The target is the sulfur carrier protein ThiS from the PVC group: MTRKGMDEMKLTVNGEEHDHQGDGSIDALLEELGAKKEHTALMLNGTVIPSEDWNATTLKENDEIEMLVFVGGG

The starting antibody Fv, with its heavy and light chains each numbered sequentially: VH: QVQLVQSGAEVKKPGSSVKVSCKASGYTFTDSDIHWVRQAPGQGLEWMGIIDASDGEAYYNQRFKGRVTITADESTSTAYMELSSLRSEDTAVYYCARFSLETTSLDYWGQGTLVTVSS VL: DIVMTQTPLSLSVTPGQPASISCRSSQSIPEIVGMILLHWYLQKPGQSPQLLIYKASNRFSGVPDRFSGSGSGTDFTLKISRVEAEDVGVYYCMQTISTPYTFGQGTKLEIK

Folding the sequences together gives this model.
């Protein structure tokens, strides 16, 4: 079992349902989506979250994420 | 102080290639992408492509289809743009510029490199 | 490709008077992640382009407050409240919503 029993978390990413399999961190979400952290702009529930604040942010069930990954980064 | 310093002007014959360098300083080279933009005499700006300095992946404007190669050398903090099969229409000033995630645009530009293609 | 169309292509302004430059995109440039990815540059004679306004309305560092940007959708405007001699050059809008990134054709500002 690669997931060690973590709860799945249902998110909305860019208007589409996403079953998050990670620990609820923004870094884990970006890894699941194949997005480079350094090239991603992110808004959580209508609020822009600067990358320096991502470590203090924990995602929860039914969170709505809007994100843009710039082409030069990935 | 972020600075992008480009190689000097070049005169080339049709059918040859040119390679322009862009040395970056004042920031961590692998933290920002370098874009290339050209400007023909008396004309506007044309975006050519991007190099991701962290992994060496490049992305190109399809208009240059197979004639442009953009690379980066992390050890010297230098990006390169090579344009092959040169035509007189490629006569232009070639700029490198840094992409900033904060502005989501090109915040610092090199001084430009004039490339003249003539027989 | 998103085509950016500027009007006018040239303008002459008496010092101290306002100037307004329009940029229209062939496709909507929506607000995404709190951003409108439309930017303005000035290229002074003999110089490289320099960033003026990013994300439609934000002045870049060191840009005087007589410069302002506005707009949404397909219509964007750069305004100079009082033109000064140092404002001479060519103004470009640029989109970074999708590749290839594209510039308007430029608006030359001159002093009369």

All structures and binding outcomes described here are computed by a model, and none is measured.

What does light L37F do to the starting design, which serves as the first parent?

Result: The substitution is predicted to be strongly deleterious. In the parent, light L37 of CDR-L1 rests against target F70. The model cannot place the mutant on the target with confidence, so its contacts are unknown. Two aromatic rings can pack well together, but a second ring may need more room than this site offers. The parent is kept.

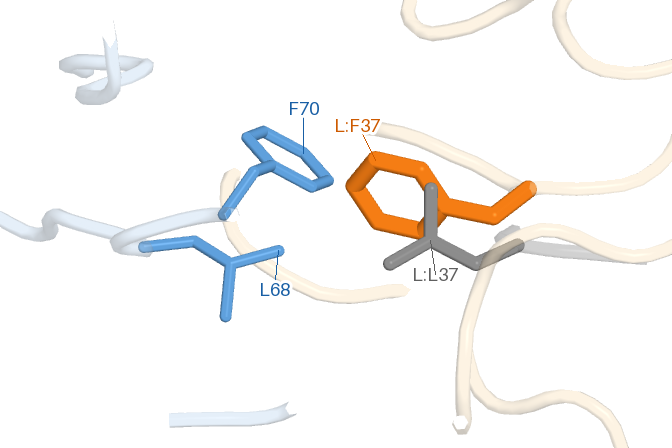
Light L37F beside target L68 and F70, with the old side chain in gray, the new one in orange and target residues in blue. Only one of the repeated predictions is pictured each time, with dashes for its possible hydrogen bonds; the description keeps to bonds found in a majority of the models.

How does heavy T104L, in CDR-H3, fare?

Result: This mutant is computed to be unfavorable and is set aside. Heavy T104 also lies against target F70, and no reliable arrangement emerges with leucine in its place. A more hydrophobic neighbor might seem to suit phenylalanine, but the smaller size of threonine, or its hydroxyl, may matter more here.

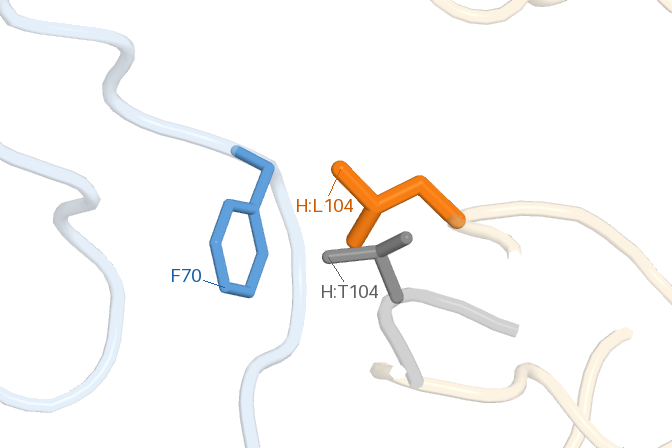
Heavy T104L next to target F70.

What happens with heavy D33A/T104E?

Result: By the model, the mutant is far less likely to bind. In the parent, heavy D33 of CDR-H1 touches target H39 and hydrogen bonds to it, while heavy T104 meets target F70. Alanine cannot make that side-chain bond, and glutamate would bring a charge near a nonpolar ring. Either could be costly, but they change together and the mutant has no dependable structure. Neither is kept.

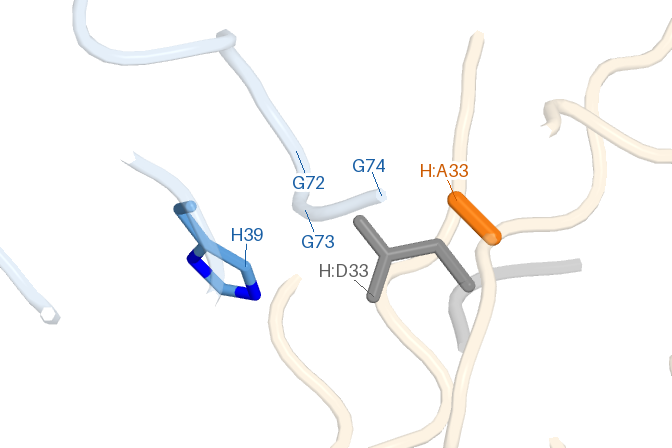
Heavy D33A with target H39 and G72 to G74.

What is the effect of heavy F99W together with light G34R?

Result: The pair is predicted to be beneficial, and this mutant becomes the parent. Tryptophan at heavy 99 in CDR-H3 keeps the contact that phenylalanine makes with target F70. In CDR-L1, light G34 only grazes target M43, whereas arginine lies along target M43 and V48 and hydrogen bonds to the backbone of target G46. Arginine plausibly suits this spot because its long stem can cover nonpolar groups while its tip donates hydrogen bonds, though this comparison cannot divide the credit. Elsewhere, heavy D52 gains contact with target H39, and heavy S54 forms a hydrogen bond to target E38.

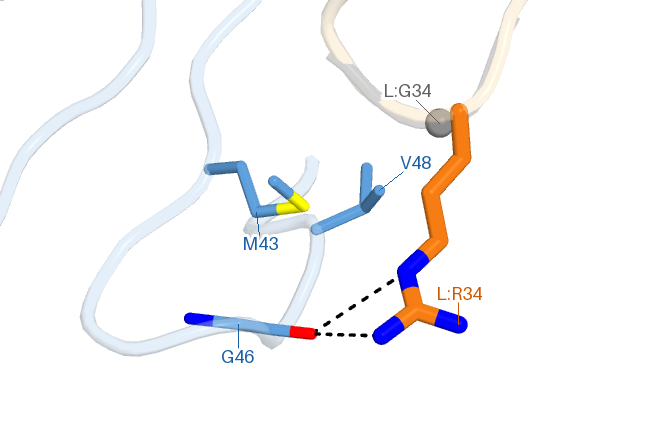
Light G34R with target M43, G46 and V48.

How does this parent respond to heavy W99V with light L37F?

Result: The combination is computed to be highly unfavorable, so the parent stands. Both original side chains contact target F70, and the mutant cannot be positioned reliably. Valine removes a broad aromatic surface, but light L37F is already predicted to be very damaging alone, so the cost of heavy W99V remains unknown.

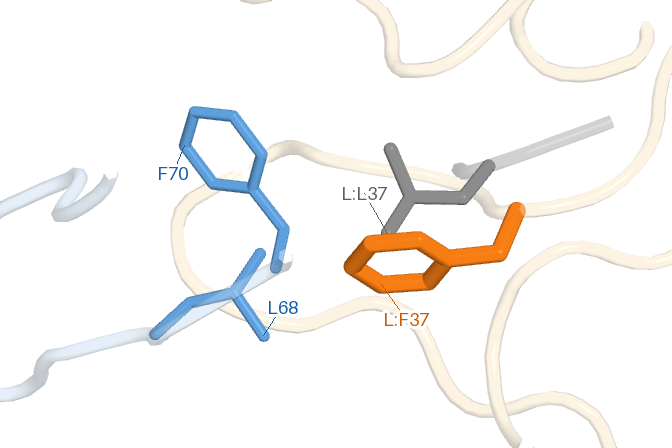
Light L37F, one of this mutant's substitutions, near target L68 and F70.

What follows from light T99A, in CDR-L3?

Result: The modelled interface improves, and the substitution is carried forward. Alanine touches target V71 as threonine does, but its surroundings change. Heavy W47, in the framework, now reaches target V71, light Y101 hydrogen bonds to that valine's backbone, and light V33 picks up target V48. The bond from heavy S54 to target E38 is lost, as is the contact of light M35 with target F70. A smaller side chain may let the target's valine settle more closely between the two chains.

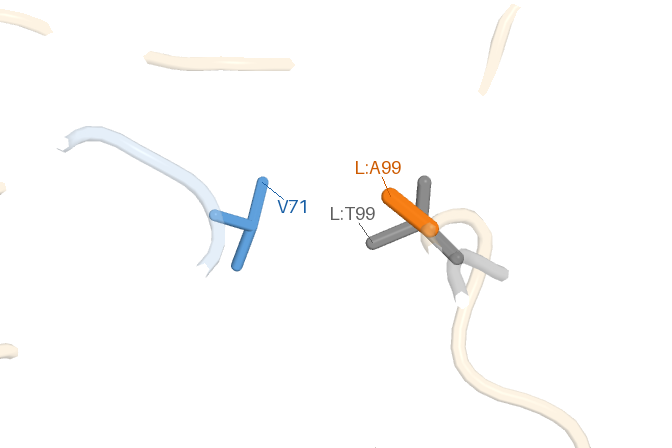
Light T99A beside target V71.

What do heavy I50Q/Y59F and light V33E do together?

Result: They are predicted to be severely deleterious, and none is retained. In the parent, heavy I50 and Y59 of CDR-H2 touch target V71. Light V33 nestles among target A41, L42, M43, V48, E66 and M67, and its backbone hydrogen bonds to E66. The mutant yields no trustworthy complex. Glutamate seems ill suited to a largely nonpolar patch that already has an acidic residue, and glutamine makes a valine's neighbor polar, but no single substitution can be blamed.

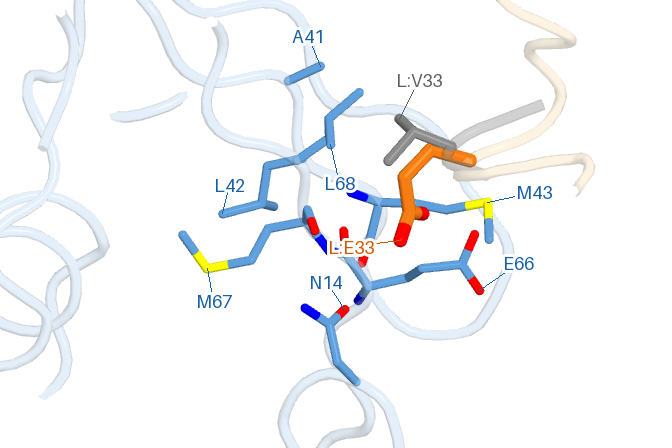
Light V33E laid onto the parent's pose, with target residues including A41, M43, E66 and M67.

What about light V33Y alone?

Result: The model makes this mutant much less likely to bind, and valine stays. Light V33 fits against the target strands that carry M43 and E66, while the tyrosine mutant has no well-defined placement. Tyrosine adds no charge, so its bulk is a likely difficulty. The site appears to prefer a compact, nonpolar side chain.

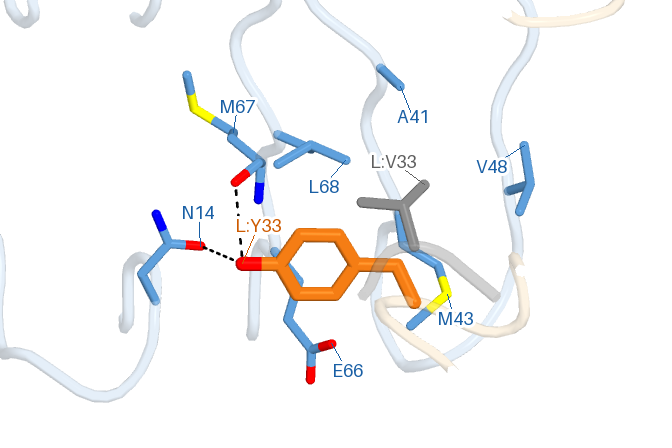
Light V33Y among target residues including A41, M43, V48 and E66.

How does heavy I50R compare with the parent?

Result: It is computed to be very unfavorable and is dropped. Heavy I50 offers target V71 a hydrocarbon surface, and with arginine the model finds no convincing way to dock the antibody. A long, charged side chain is probably hard to accommodate here. A preference for a nonpolar residue would also fit the earlier mutant containing heavy I50Q.

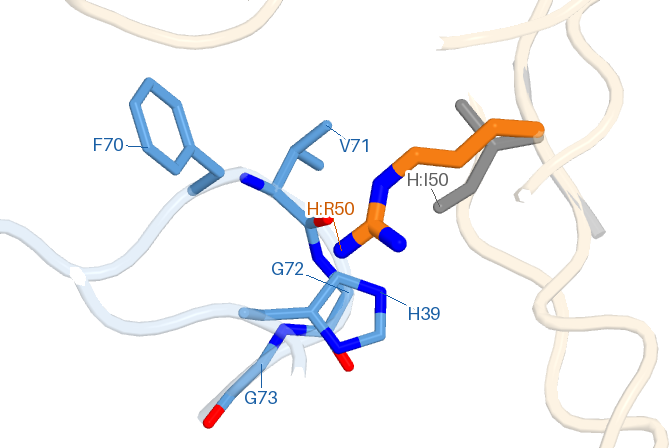
Heavy I50R laid onto the parent's pose, near target H39, F70, V71 and G72.

What comes of heavy L101M/T104I with light I97Y?

Result: This mutant is more likely to bind, by the model, and takes over as the parent. Heavy positions 101 and 104 contact target F70 both before and after, and light 97 in CDR-L3 stays against target L68. Light L37 loses its contact with target F70. Flexible methionine or broad tyrosine may fit these nonpolar partners better, but the contacts do not explain the gain or assign it to one substitution.

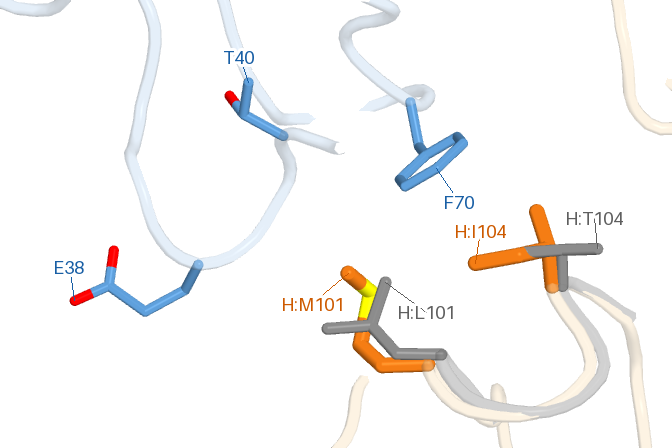
Heavy L101M/T104I with target E38, T40 and F70.

What happens when heavy I104T restores threonine?

Result: The reversion is computed to be favorable and joins the parent. Heavy 104 still meets target F70, heavy M101 now also reaches target H39, and light L37 regains target F70. The preceding gain therefore seems to come from heavy L101M, light I97Y or both. Threonine is predicted to outperform both leucine and isoleucine here, perhaps because it leaves its neighbors room around the target's ring.

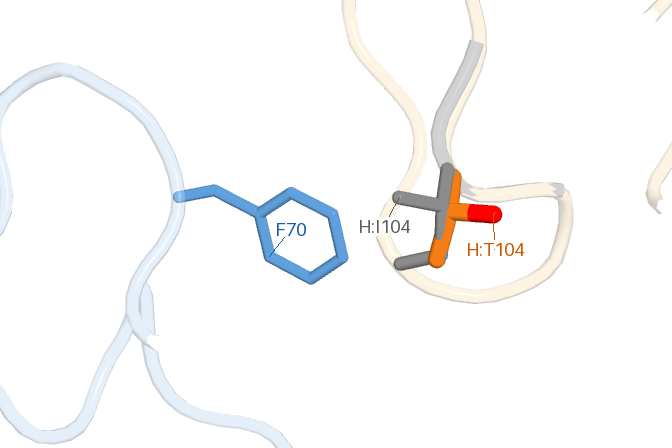
Heavy I104T beside target F70.

How does light Y97E affect the design?

Result: The modelled interface deteriorates, so tyrosine is kept. Light Y97 leans on target L68, whereas glutamate makes no lasting contact with the target, and light I32 loses touch with L68 too. A charged carboxylate is probably a poor replacement for an aromatic face over this leucine.

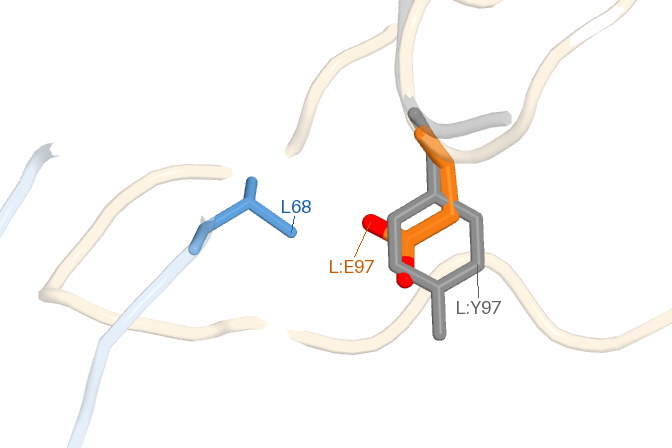
Light Y97E next to target L68.

What does light I32P do in CDR-L1?

Result: It is predicted to be deleterious and is not adopted. Light I32 touches target E66 and L68, but proline keeps only L68. Light R34 also loses target V48, and light L37 loses target L68. Proline has a short reach and restricts the backbone, so these losses may reflect a shift in the whole loop.

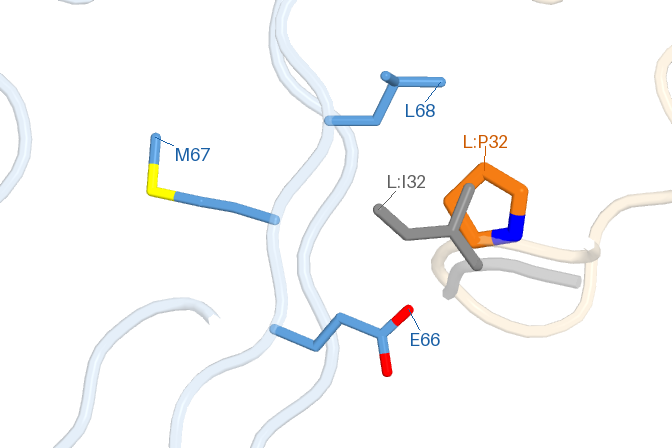
Light I32P with target E66, M67 and L68.

How does heavy M101Y fare alongside light R34G/Y97I?

Result: The modelled interface deteriorates sharply, leaving the parent in place. Heavy Y101 keeps methionine's contacts with target H39 and F70 and adds a hydrogen bond to H39. Glycine at light 34, however, gives up target V48 and the bond to the target G46 backbone, and only brushes target M43. Light I97 scarcely reaches target L68. The light-chain losses plausibly outweigh the new bond, although heavy M101Y is not tested alone.

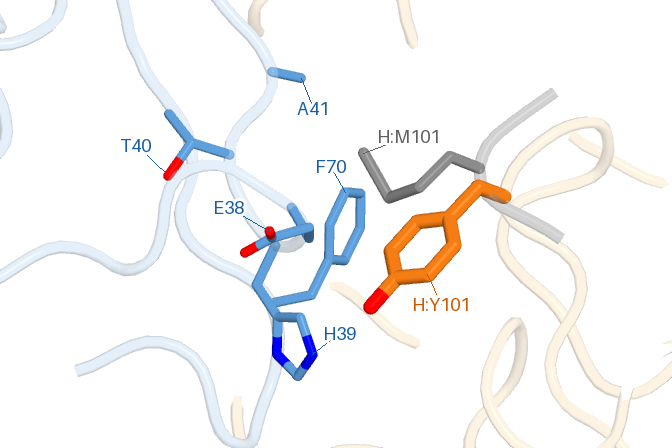
Heavy M101Y with target residues including E38, H39 and F70.

What is the outcome of heavy S32H/S100D with light L37V?

Result: The set is predicted to be about neutral, and the parent is unchanged. Heavy 32 in CDR-H1 and heavy 100 in CDR-H3 make no persistent target contact before or after, which may explain their tolerance. Valine at light 37 preserves leucine's contacts with target L68 and F70, and light M35 gains L68. Light 37 thus seems to accept a smaller aliphatic residue far more readily than phenylalanine.

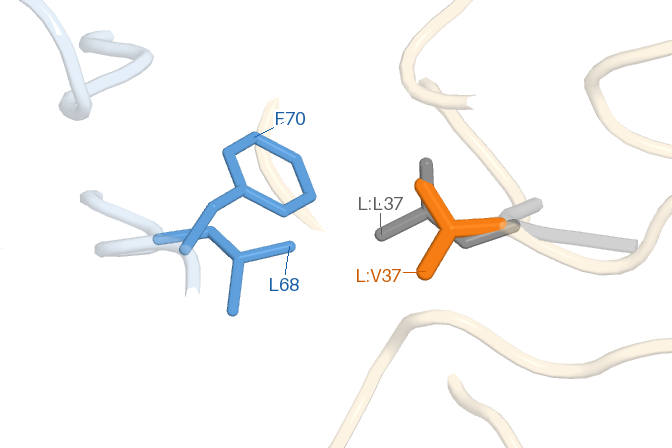
Light L37V beside target L68 and F70.

And if light L37V is paired with heavy W99F?

Result: By the model, this mutant is about as likely to bind as the parent, which is retained. Phenylalanine at heavy 99 still meets target F70, and light V37 still meets target L68 and F70. Either aromatic residue appears adequate at heavy 99. That suggests, without proving it, that light G34R supplies most of the earlier gain it shares with heavy F99W.

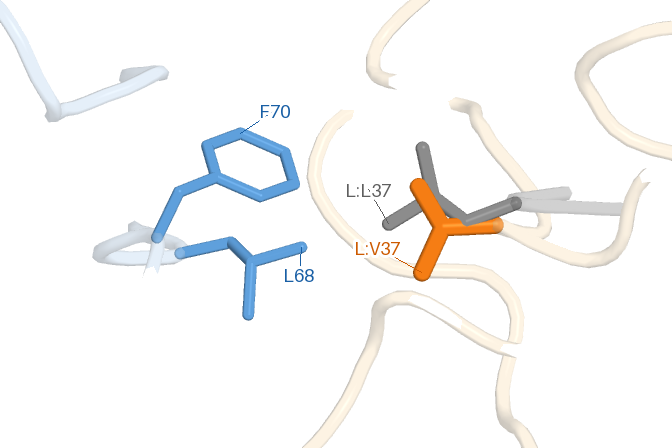
The light L37V substitution of this pair, with target L68 and F70.

What does heavy W99F do in the company of light I32L/R34G?

Result: This combination is computed to be strongly unfavorable and is not carried forward. Heavy F99 keeps target F70, but light L32 holds only target L68, letting go of E66. Light G34 again trades arginine's packing and hydrogen bond for a glancing touch on target M43. Light V33 gains target L68, while light A99 loses target V71. Since heavy W99F appears tolerated in the previous mutant, the CDR-L1 substitutions are the likelier cause, especially light R34G, which is present in another large predicted loss.

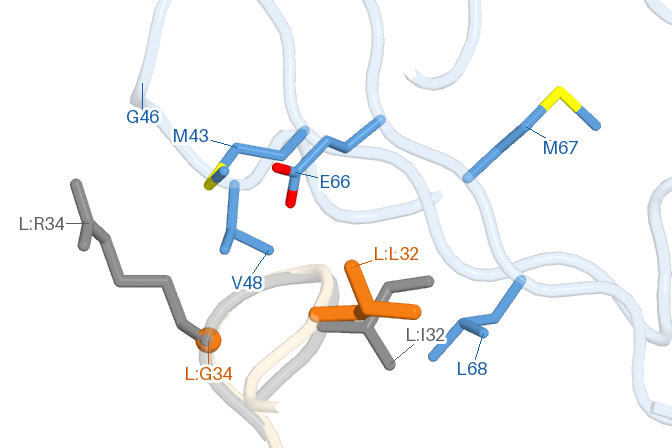
Light I32L/R34G with target M43, G46, V48, E66 and L68.

The best design overall carries heavy F99W/L101M and light G34R/I97Y/T99A. Its interface is modelled with confidence, and it is predicted to be far more likely to bind than the starting design.

Its sequence is: VH: QVQLVQSGAEVKKPGSSVKVSCKASGYTFTDSDIHWVRQAPGQGLEWMGIIDASDGEAYYNQRFKGRVTITADESTSTAYMELSSLRSEDTAVYYCARWSMETTSLDYWGQGTLVTVSS VL: DIVMTQTPLSLSVTPGQPASISCRSSQSIPEIVRMILLHWYLQKPGQSPQLLIYKASNRFSGVPDRFSGSGSGTDFTLKISRVEAEDVGVYYCMQTYSAPYTFGQGTKLEIK

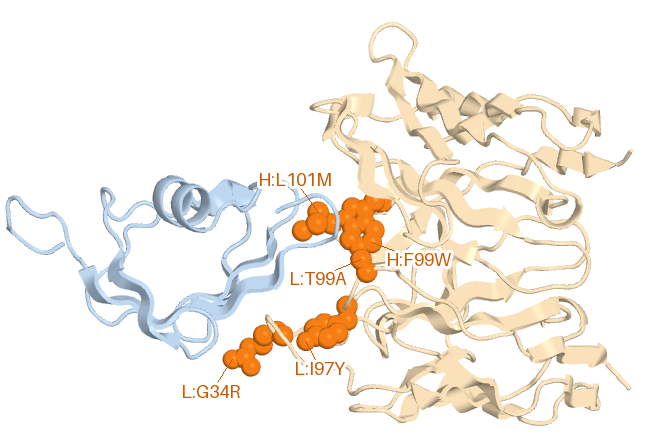
The whole final complex, with the target in pale blue, the binder in pale orange and side chains that differ from the start as orange spheres.

The predictions favor a binder that closely fits the nonpolar side chains of target L68, F70 and V71. Around target F70, they favor an aromatic residue at heavy 99, threonine at heavy 104 and leucine or valine at light 37, with methionine at heavy 101 also reaching target H39. Over target L68, the preferred cover is light I32 and Y97. Target V71 is best served by a small residue at light 99 and nonpolar heavy I50, accompanied by heavy W47 and a hydrogen bond from light Y101 to the target backbone.

On the strands around target M43, the model favors compact valine at light 33 and, apparently, arginine at light 34, which combines packing with a bond to the target G46 backbone. The best design also keeps the starting polar contacts, with heavy D33 hydrogen bonding to target H39 and heavy D52 and D55 forming salt bridges with target K36, though no mutant isolates their value.

The predictions argue against tyrosine at light 33, phenylalanine at light 37, larger aliphatic residues at heavy 104, arginine at heavy 50, glutamate at light 97 and proline at light 32. Glutamate at light 33 and glycine at light 34 also look best avoided, although that evidence comes only from combined substitutions.